# Mutating an antibody Fv against toxin RelG

Target, toxin RelG from unclassified Bacteroidales: MYNVIFSKKAEKMLNKLPNDYYRLIKRHISSLEQNPRPFGYCKLVGSDDKYRIRTGDYRVVYSIKDDVLTVKVIKIDHRSEVYRV

Starting Fv, numbered sequentially along each chain: VH: DVQLQESGPSLVKPSQTLSLTCSVTGDSIFSNKWSWIRKFPGNRLEYMGYVKFFDITYYNPSLKSRISITRDTSKNQYYLDLNSVTTEDTATYYCANGPLFYWGQGTLVTVSA VL: DIVLTQSPATLSVTPGNSVSLSCRASQSVGKALHWYQQKSHESPRLLIKYISLRASGIPSRFRGRGRGTRFRLSINSVETEDFGMYFCQQLNTRLPTFGGGTKLEIK

Co-folded model of the target and the binder:
């Protein structure tokens, strides 16, 4: 079972989400504890350790450290902000 | 480095609620899991439960009907409530981070009339 | 629940000699097996994380090894500061569990 930690950026975004998206993102992030590479995950281009999952109109960017069983949620972006990294 | 410190009463009467606070510095309790553990006389350690991100909790089944673990992320504190205590709940209580790498100093709670 | 069985319960040793402490799990714990030292009136101190990785500040005389269900903590050339209780602990399941401990005492 993986530990999940949040960047400050991700924490701030979670506090702004509409309730329906908050509940959906909560479920998807919680599932990363059991499987950090769920069906539908993608590795980010140009990164060796960063991944994303899509949650409705949002995407969750995270990193995986298997040697210490840790997932770091790096950011949560609205899809319309595709040019912000 | 993460530092944890327990606070609360050292003496509680039978049938009352044992209430403890863990104050955390050096890390945000928004992330990860935050645990309570106790050590009985005779050095037996028992994991009590945790509160984690999204206020999700898990409790040791042996304590399930009596235990509540909550948090206040604005104060960076989390709490233990253990209801209906008996003398068998006399123990040193520790708070600890998710992987149990950092522990508080412990607080002895005696349950006695 | 995963039961961790530590043996021996007590181990008497003359400083300078080496010891090995055993921890056996009732089922596989993967790599989530940790070792702690606890002296009287102190909180547990992490020695070894993830079977074999020494925690920060832990002397090289402490070594962990094992896999599956069988694990050992070795202490080479025991020093007087090493006497106390030693616990193994697993975090592979939802309910973390601890071994009953091994008391390391002066012979």
């Amino acid at each position: 079972m993986y530990n999940v930690i949040f960047s400050k950026k991700a924490e701030k975004m979670l506090n702004k989400l509409p309730n329906d998206y908050y509940r959906l993102i909560k479920r998807h992030i919680s599932s990363l504890e059991q499987n950090p590479r769920p069906f539908g995950y993608c590795k980010l281009v140009g990164s060796d350790d960063k991944y994303r999952i899509r949650t409705g109109d949002y995407r969750v960017v995270y990193s995986i450290k298997d040697d210490v069983l840790t997932v770091k949620v790096i950011k949560i972006d609205h899809r319309s902000e595709v040019y912000r990294v | 480095d993460v530092q944890l410190q327990e606070s609360g009463p050292s003496l509680v009467k039978p049938s009352q609620t044992l209430s403890l606070t863990c104050s955390v510095t050096g890390d945000s309790i928004f992330s990860n899991k935050w645990s309570w553990i106790r050590k009985f006389p005779g050095n037996r350690l028992e994991y009590m439960g945790y509160v984690k991100f999204f206020d999700i909790t898990y409790y040791n089944p042996s304590l399930k009907s009596r235990i509540s673990i909550t948090r206040d992320t604005s104060k960076n504190q989390y709490y233990l409530d253990l209801n209906s205590v008996t003398t068998e709940d006399t123990a040193t209580y520790y708070c600890a981070n998710g992987p149990l790498f950092y522990w508080g100093q412990g607080t002895l709670v005696t349950v006695s009339a | 629940d995963i039961v961790l069985t530590q043996s021996p319960a007590t181990l008497s040793v003359t400083p300078g000699n080496s010891v090995s402490l055993s921890c056996r799990a009732s089922q596989s714990v993967g790599k989530a097996l940790h070792w702690y030292q606890q002296k009287s009136h102190e909180s547990p101190r992490l020695l070894i994380k993830y079977i074999s990785l020494r925690a920060s500040g832990i002397p090289s005389r402490f070594r962990g090894r094992g896999r599956g269900t069988r694990f050992r903590l070795s202490i080479n050339s025991v020093e007087t500061e090493d006497f106390g209780m030693y616990f193994c602990q697993q975090l592979n399941t939802r309910l973390p569990t601890f071994g009953g401990g091994t008391k390391l005492e002066i012979k």

Every structure and outcome here is computed, and none has been confirmed by experiment.

## Step 1: heavy S28->A/F30->Y/F54->I

Should this variant bind the target worse than the starting design?

Prediction: Yes, far worse. Originally, heavy F30 and F54 share the hydrophobic target residues F6 and L14, with F54 also reaching target Y22, K26 and I29, while heavy S28 grazes target E11. The variant cannot be placed reliably. Disturbed ring packing is a plausible cause, though no mutation is isolated.

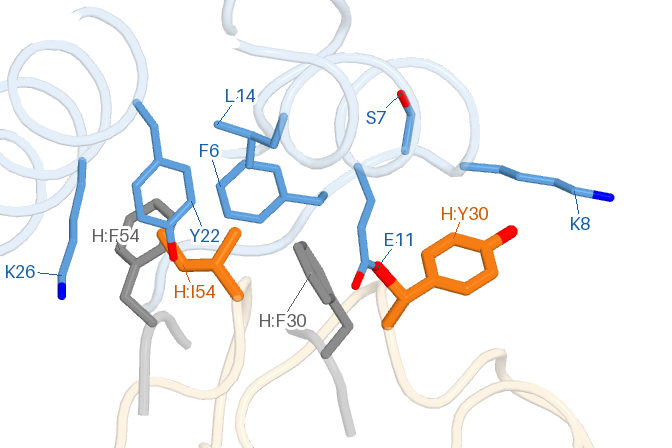
Heavy F54->I/F30->Y near target F6, E11 and L14, with old side chains gray, new ones orange and target residues blue. The close-ups each come from a single predicted structure, whose polar contacts are dashed; only those that persist from model to model count as bonds in the text.

## Step 2: heavy F53->I/F54->T/light K31->L

Do these mutations leave the target bound more firmly?

Prediction: No, much less firmly, with no dependable binding geometry. In the starting design, heavy F53 lies against target V4, F6, S30 and E33, whereas light K31 only skims target D66 and D67. Replacing both neighboring heavy-chain rings with smaller, branched side chains probably leaves target F6 poorly covered.

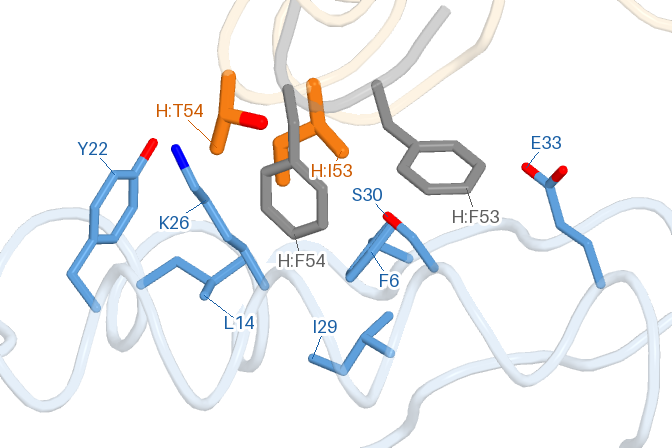
Heavy F53->I/F54->T near target F6, L14, S30 and E33.

## Step 3: heavy I29->L/W34->S/I56->F

How does this combination look for binding?

Prediction: Unremarkable, with binding about unchanged, so the starting design remains the current lead. Heavy positions 29 and 34 make no lasting target contact before or after, and heavy F56 rests against target K26 as isoleucine does. The backbone hydrogen bond from heavy N32 to target V4 and the contact of heavy F54 with target F6 disappear without evident net cost.

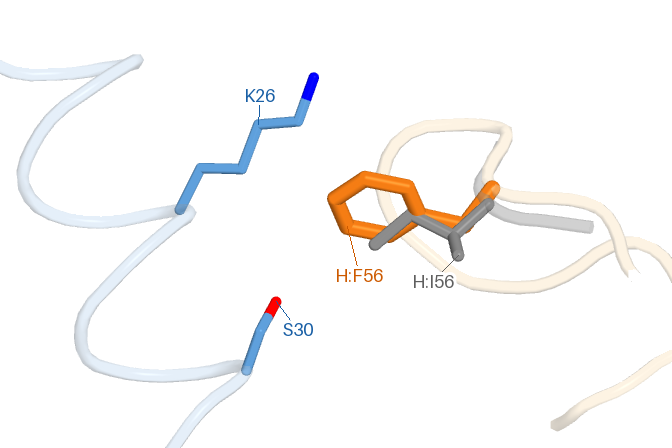
Heavy I56->F beside target K26 and S30.

## Step 4: heavy S28->E/F53->L/light Y50->T

Is binding preserved, improved or reduced?

Prediction: Greatly reduced, and the complex is too uncertain to interpret. In the current lead, light Y50 contacts target V68 and L69 and hydrogen-bonds to the V68 backbone. The variant removes that ring and the one at heavy 53, and puts a negative charge near target E11. Any of these could contribute.

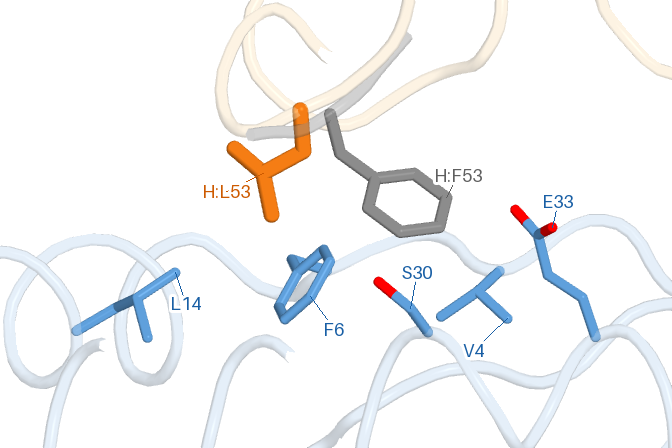
Heavy F53->L among target V4, F6, S30 and E33.

## Step 5: heavy F53->Y

Should tyrosine here bind worse than the current lead's phenylalanine?

Prediction: No, about the same, and the mutation is not kept. The ring still meets target V4 and F6, while a hydrogen bond to target E33 replaces packing against S30 and E33. The site appears to accept a hydroxyl when the ring remains.

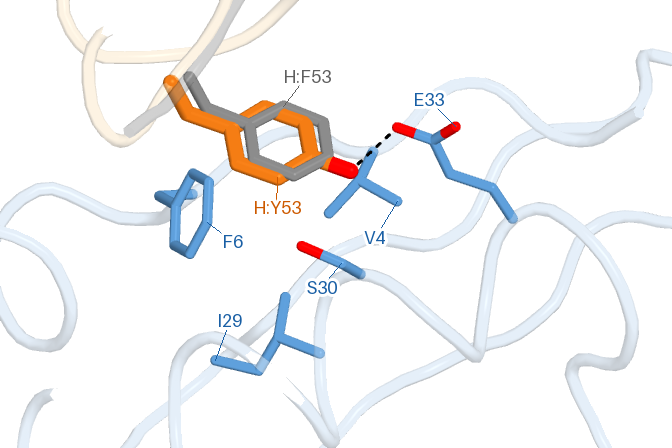
Heavy F53->Y with target V4, F6 and E33.

## Step 6: heavy S31->M/light K31->H

Is the target held more firmly after this pair?

Prediction: No, far less firmly, and no trustworthy arrangement emerges. Heavy S31 sits against target I5 and hydrogen-bonds to the target F6 backbone. Methionine is bulkier and lacks a hydroxyl, so it may fit badly against this strand. Light K31 is peripheral, but its share cannot be separated.

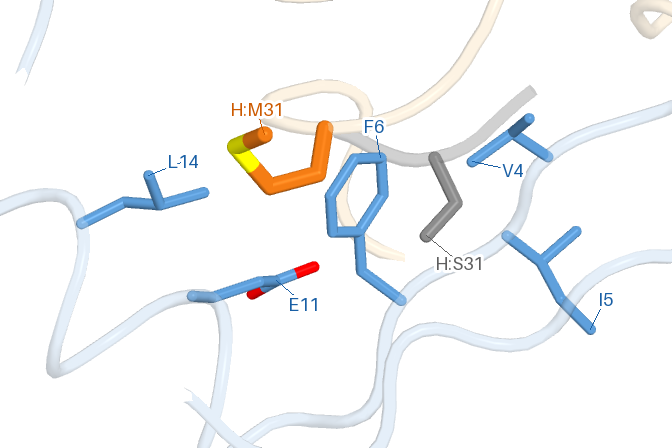
Heavy S31->M beside target V4, I5 and F6.

## Step 7: heavy S28->R

How does arginine in this CDR-H1 position look for binding?

Prediction: Promising: binding improves, and this becomes the current lead. Serine hardly reaches target E11, whereas arginine forms a salt bridge with it and lies along target K8. Length and positive charge together seem to suit this helix.

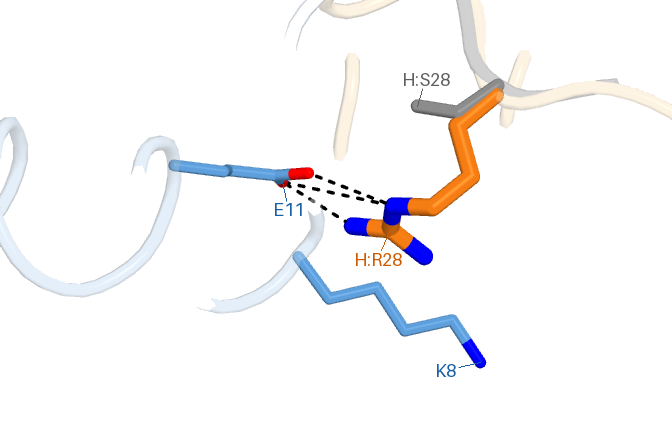
Heavy S28->R with target K8 and E11.

## Step 8: heavy F54->D/light N92->Q

Do these mutations preserve, improve or reduce binding?

Prediction: They reduce it. Heavy D54 retains target K26 but gives up F6, L14, Y22 and I29, a largely nonpolar patch that probably suits a small acid poorly. Heavy F53 also loses target E33. A new backbone hydrogen bond from light Q92 to target M1 and added packing of heavy R28 against target E11 do not compensate.

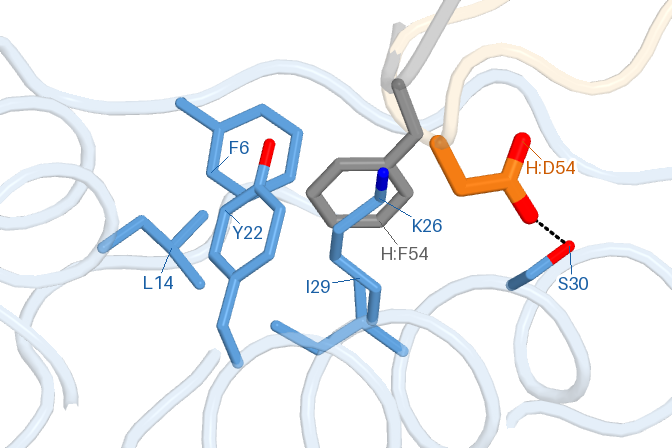
Heavy F54->D near target F6, L14, Y22, K26 and I29.

## Step 9: heavy R28->H

Should the histidine variant bind worse than the current lead?

Prediction: Yes, worse. Histidine hydrogen-bonds to target E11, but the salt bridge and the contact with target K8 vanish. Being shorter and mostly neutral likely makes it a weaker partner, even though heavy N32 gains a hydrogen bond to target N3 and light R94 meets target M1.

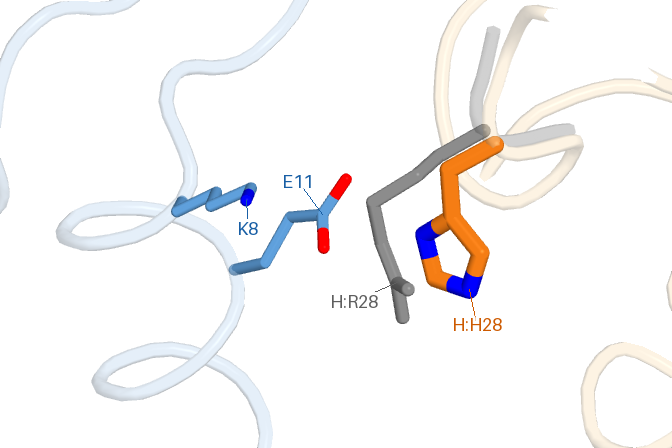
Heavy R28->H with target K8 and E11.

## Step 10: heavy F53->G/F54->M/light Y50->H

Does this variant grip the target more firmly than the current lead?

Prediction: No, much less firmly, and its placement is unresolved. Glycine removes the side chain covering target V4 and F6, methionine replaces the adjacent ring with a flexible chain, and histidine changes the residue touching target V68. Losing both CDR-H2 rings is a likely cause, as in step 2.

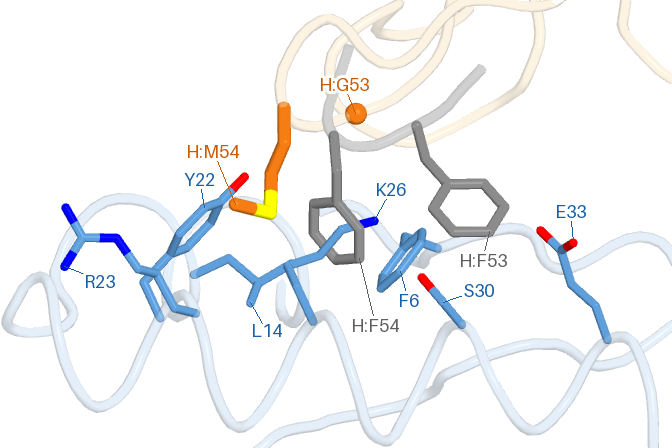
Heavy F53->G/F54->M near target F6, L14, Y22 and E33.

## Step 11: heavy F53->M/P99->Y

What is the outlook for binding with this pair?

Prediction: Poor; binding deteriorates. Heavy M53 keeps target V4, F6 and E33 and trades S30 for I29, while heavy F54 loses target F6. In CDR-H3, P99 only brushes target N3, whereas tyrosine settles against it and hydrogen-bonds to target T70. Poorer aromatic packing around target F6 may outweigh those additions, though neither mutation is tested alone.

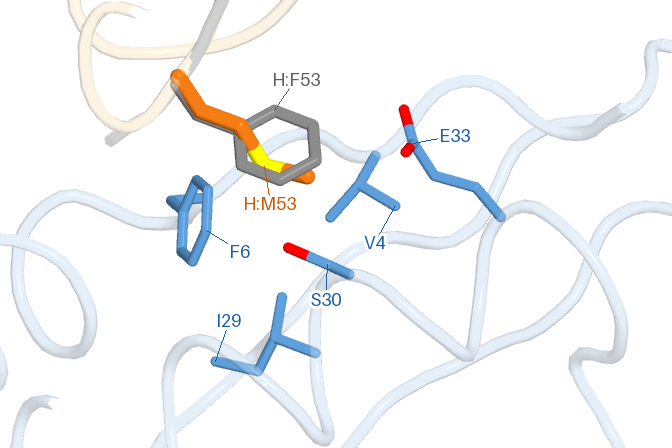
Heavy F53->M among target V4, F6, I29 and E33.

## Step 12: heavy N32->S/I56->F/P99->R

Is binding preserved, improved or reduced following these mutations?

Prediction: Improved, and all three enter the current lead. Heavy S32 keeps the backbone hydrogen bond with target V4 and exchanges contact with I5 for a hydrogen bond to N3. Heavy F56 makes fuller contact with target K26. Heavy R99 lies against target N3 and hydrogen-bonds to T70 and the V68 backbone. Arginine offers reach and hydrogen-bond donors that proline lacks, but the credit belongs to the set.

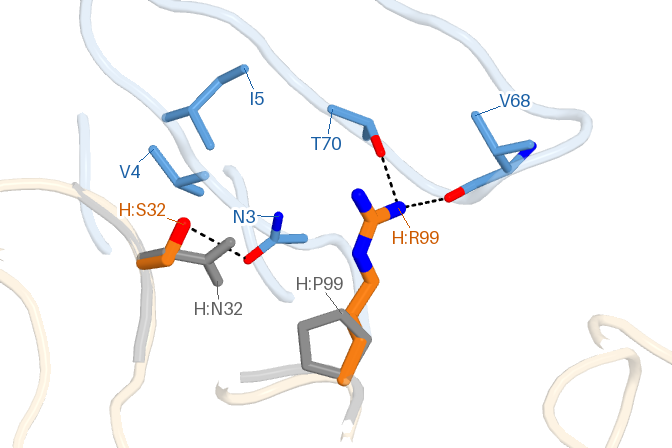
Heavy N32->S/P99->R with target N3, V4, V68 and T70.

## Step 13: heavy R28->S/S32->N

Should restoring these starting residues weaken binding?

Prediction: Yes, it is weaker than in the current lead. Heavy N32 hydrogen-bonds to target N3 and V4 just as serine does. Heavy S28, however, loses arginine's salt bridge to target E11, contact with K8 and hydrogen bond to the F6 backbone. Together with step 7, this points to position 28.

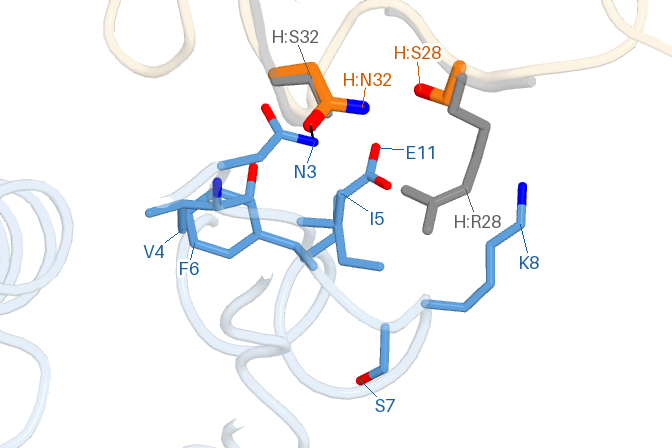
Heavy R28->S/S32->N with target N3, V4, F6, K8 and E11.

## Step 14: heavy F30->H/R99->N

Do these mutations leave the target bound more firmly?

Prediction: No, far less firmly. Heavy H30 keeps target E11 but loses F6 and L14, and heavy N99 has no persistent target contact. Heavy R28 also loses its hydrogen bond to target F6, although heavy S31 gains packing there. Histidine may be too polar and asparagine too short for their respective sites.

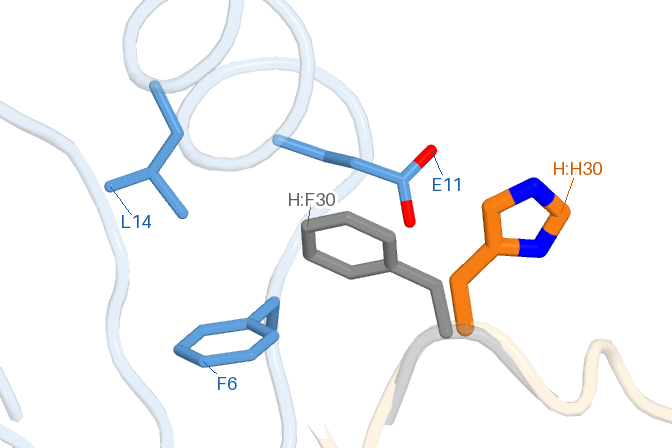
Heavy F30->H beside target F6, E11 and L14.

## Step 15: heavy F54->W/light Y50->E

How does this pair look for binding?

Prediction: Very poor; binding deteriorates sharply, leaving no reliable picture of the complex. Tryptophan may be too large for the site heavy F54 occupies between target L14, Y22 and I29. Glutamate also removes the light-chain ring next to target V68 and L69, so this step alone cannot assign the cause.

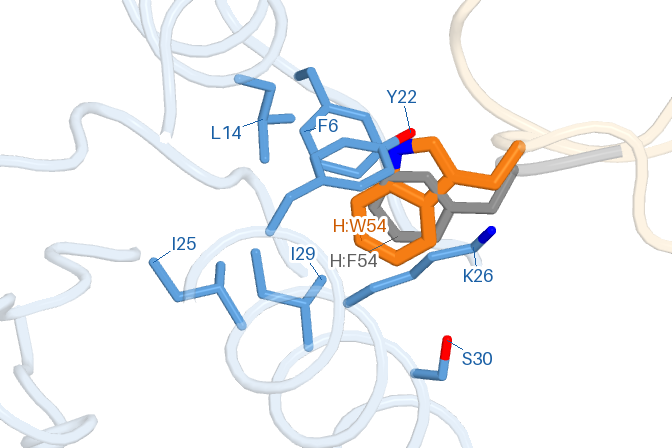
Heavy F54->W among target F6, L14, Y22, K26 and I29.

## Step 16: light Y50->E/L53->K

Is binding preserved, improved or reduced by these CDR-L2 mutations?

Prediction: Improved, and both are kept. Light Y50 contacts target V68 and L69, and light L53 skims target D67 and V68, yet neither replacement touches the target consistently. Heavy R99 also loses its packing against target N3. The contacts do not explain the gain. Since light E50 is tolerated here, heavy W54 is the likelier problem in step 15, unless light K53 compensates for the glutamate.

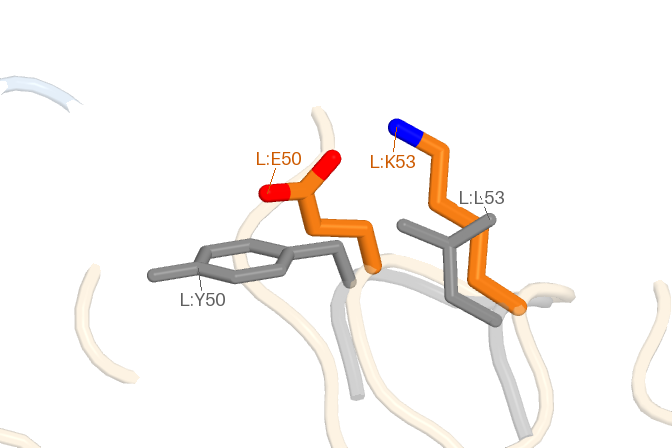
Light Y50->E/L53->K, with the old binder laid onto the new pose and no target residue near enough to draw.

## The final design

The best design carries heavy S28->R/N32->S/I56->F/P99->R and light Y50->E/L53->K. Its interface is confidently modelled, and it is predicted to bind far better than the starting design.

Final sequence: VH: DVQLQESGPSLVKPSQTLSLTCSVTGDRIFSSKWSWIRKFPGNRLEYMGYVKFFDFTYYNPSLKSRISITRDTSKNQYYLDLNSVTTEDTATYYCANGRLFYWGQGTLVTVSA VL: DIVLTQSPATLSVTPGNSVSLSCRASQSVGKALHWYQQKSHESPRLLIKEISKRASGIPSRFRGRGRGTRFRLSINSVETEDFGMYFCQQLNTRLPTFGGGTKLEIK

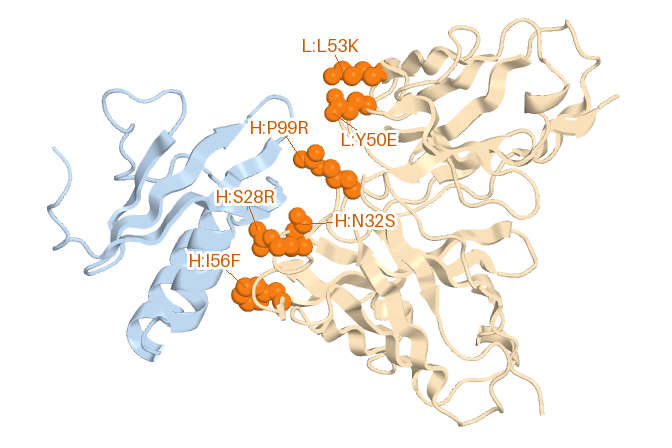
The final complex, with the target pale blue, the binder pale orange and side chains that differ from the start as orange spheres.

## What RelG wants from a binder

The predictions favor an aromatic core around target F6: phenylalanine at heavy 30 and 54, and phenylalanine or tyrosine at heavy 53.

Around that core, they favor polar partners. Arginine at heavy 28, paired with target E11, is the only gain traced to a single mutation. Serines at heavy 31 and 32 hydrogen-bond along the target strand from N3 to F6. Heavy R99 reaches target T70 and the backbone of V68 and L69, heavy K33 and K52 form salt bridges with target E33, and heavy F56 rests against target K26. Light 50 needs no ring when glutamate there accompanies lysine at light 53.

The predictions disfavor serine or histidine at heavy 28. On evidence from combined mutations only, they also argue against nonaromatic residues at heavy 53, smaller, charged or bulkier replacements at heavy 54, more polar rings at heavy 30 and a long side chain at heavy 31.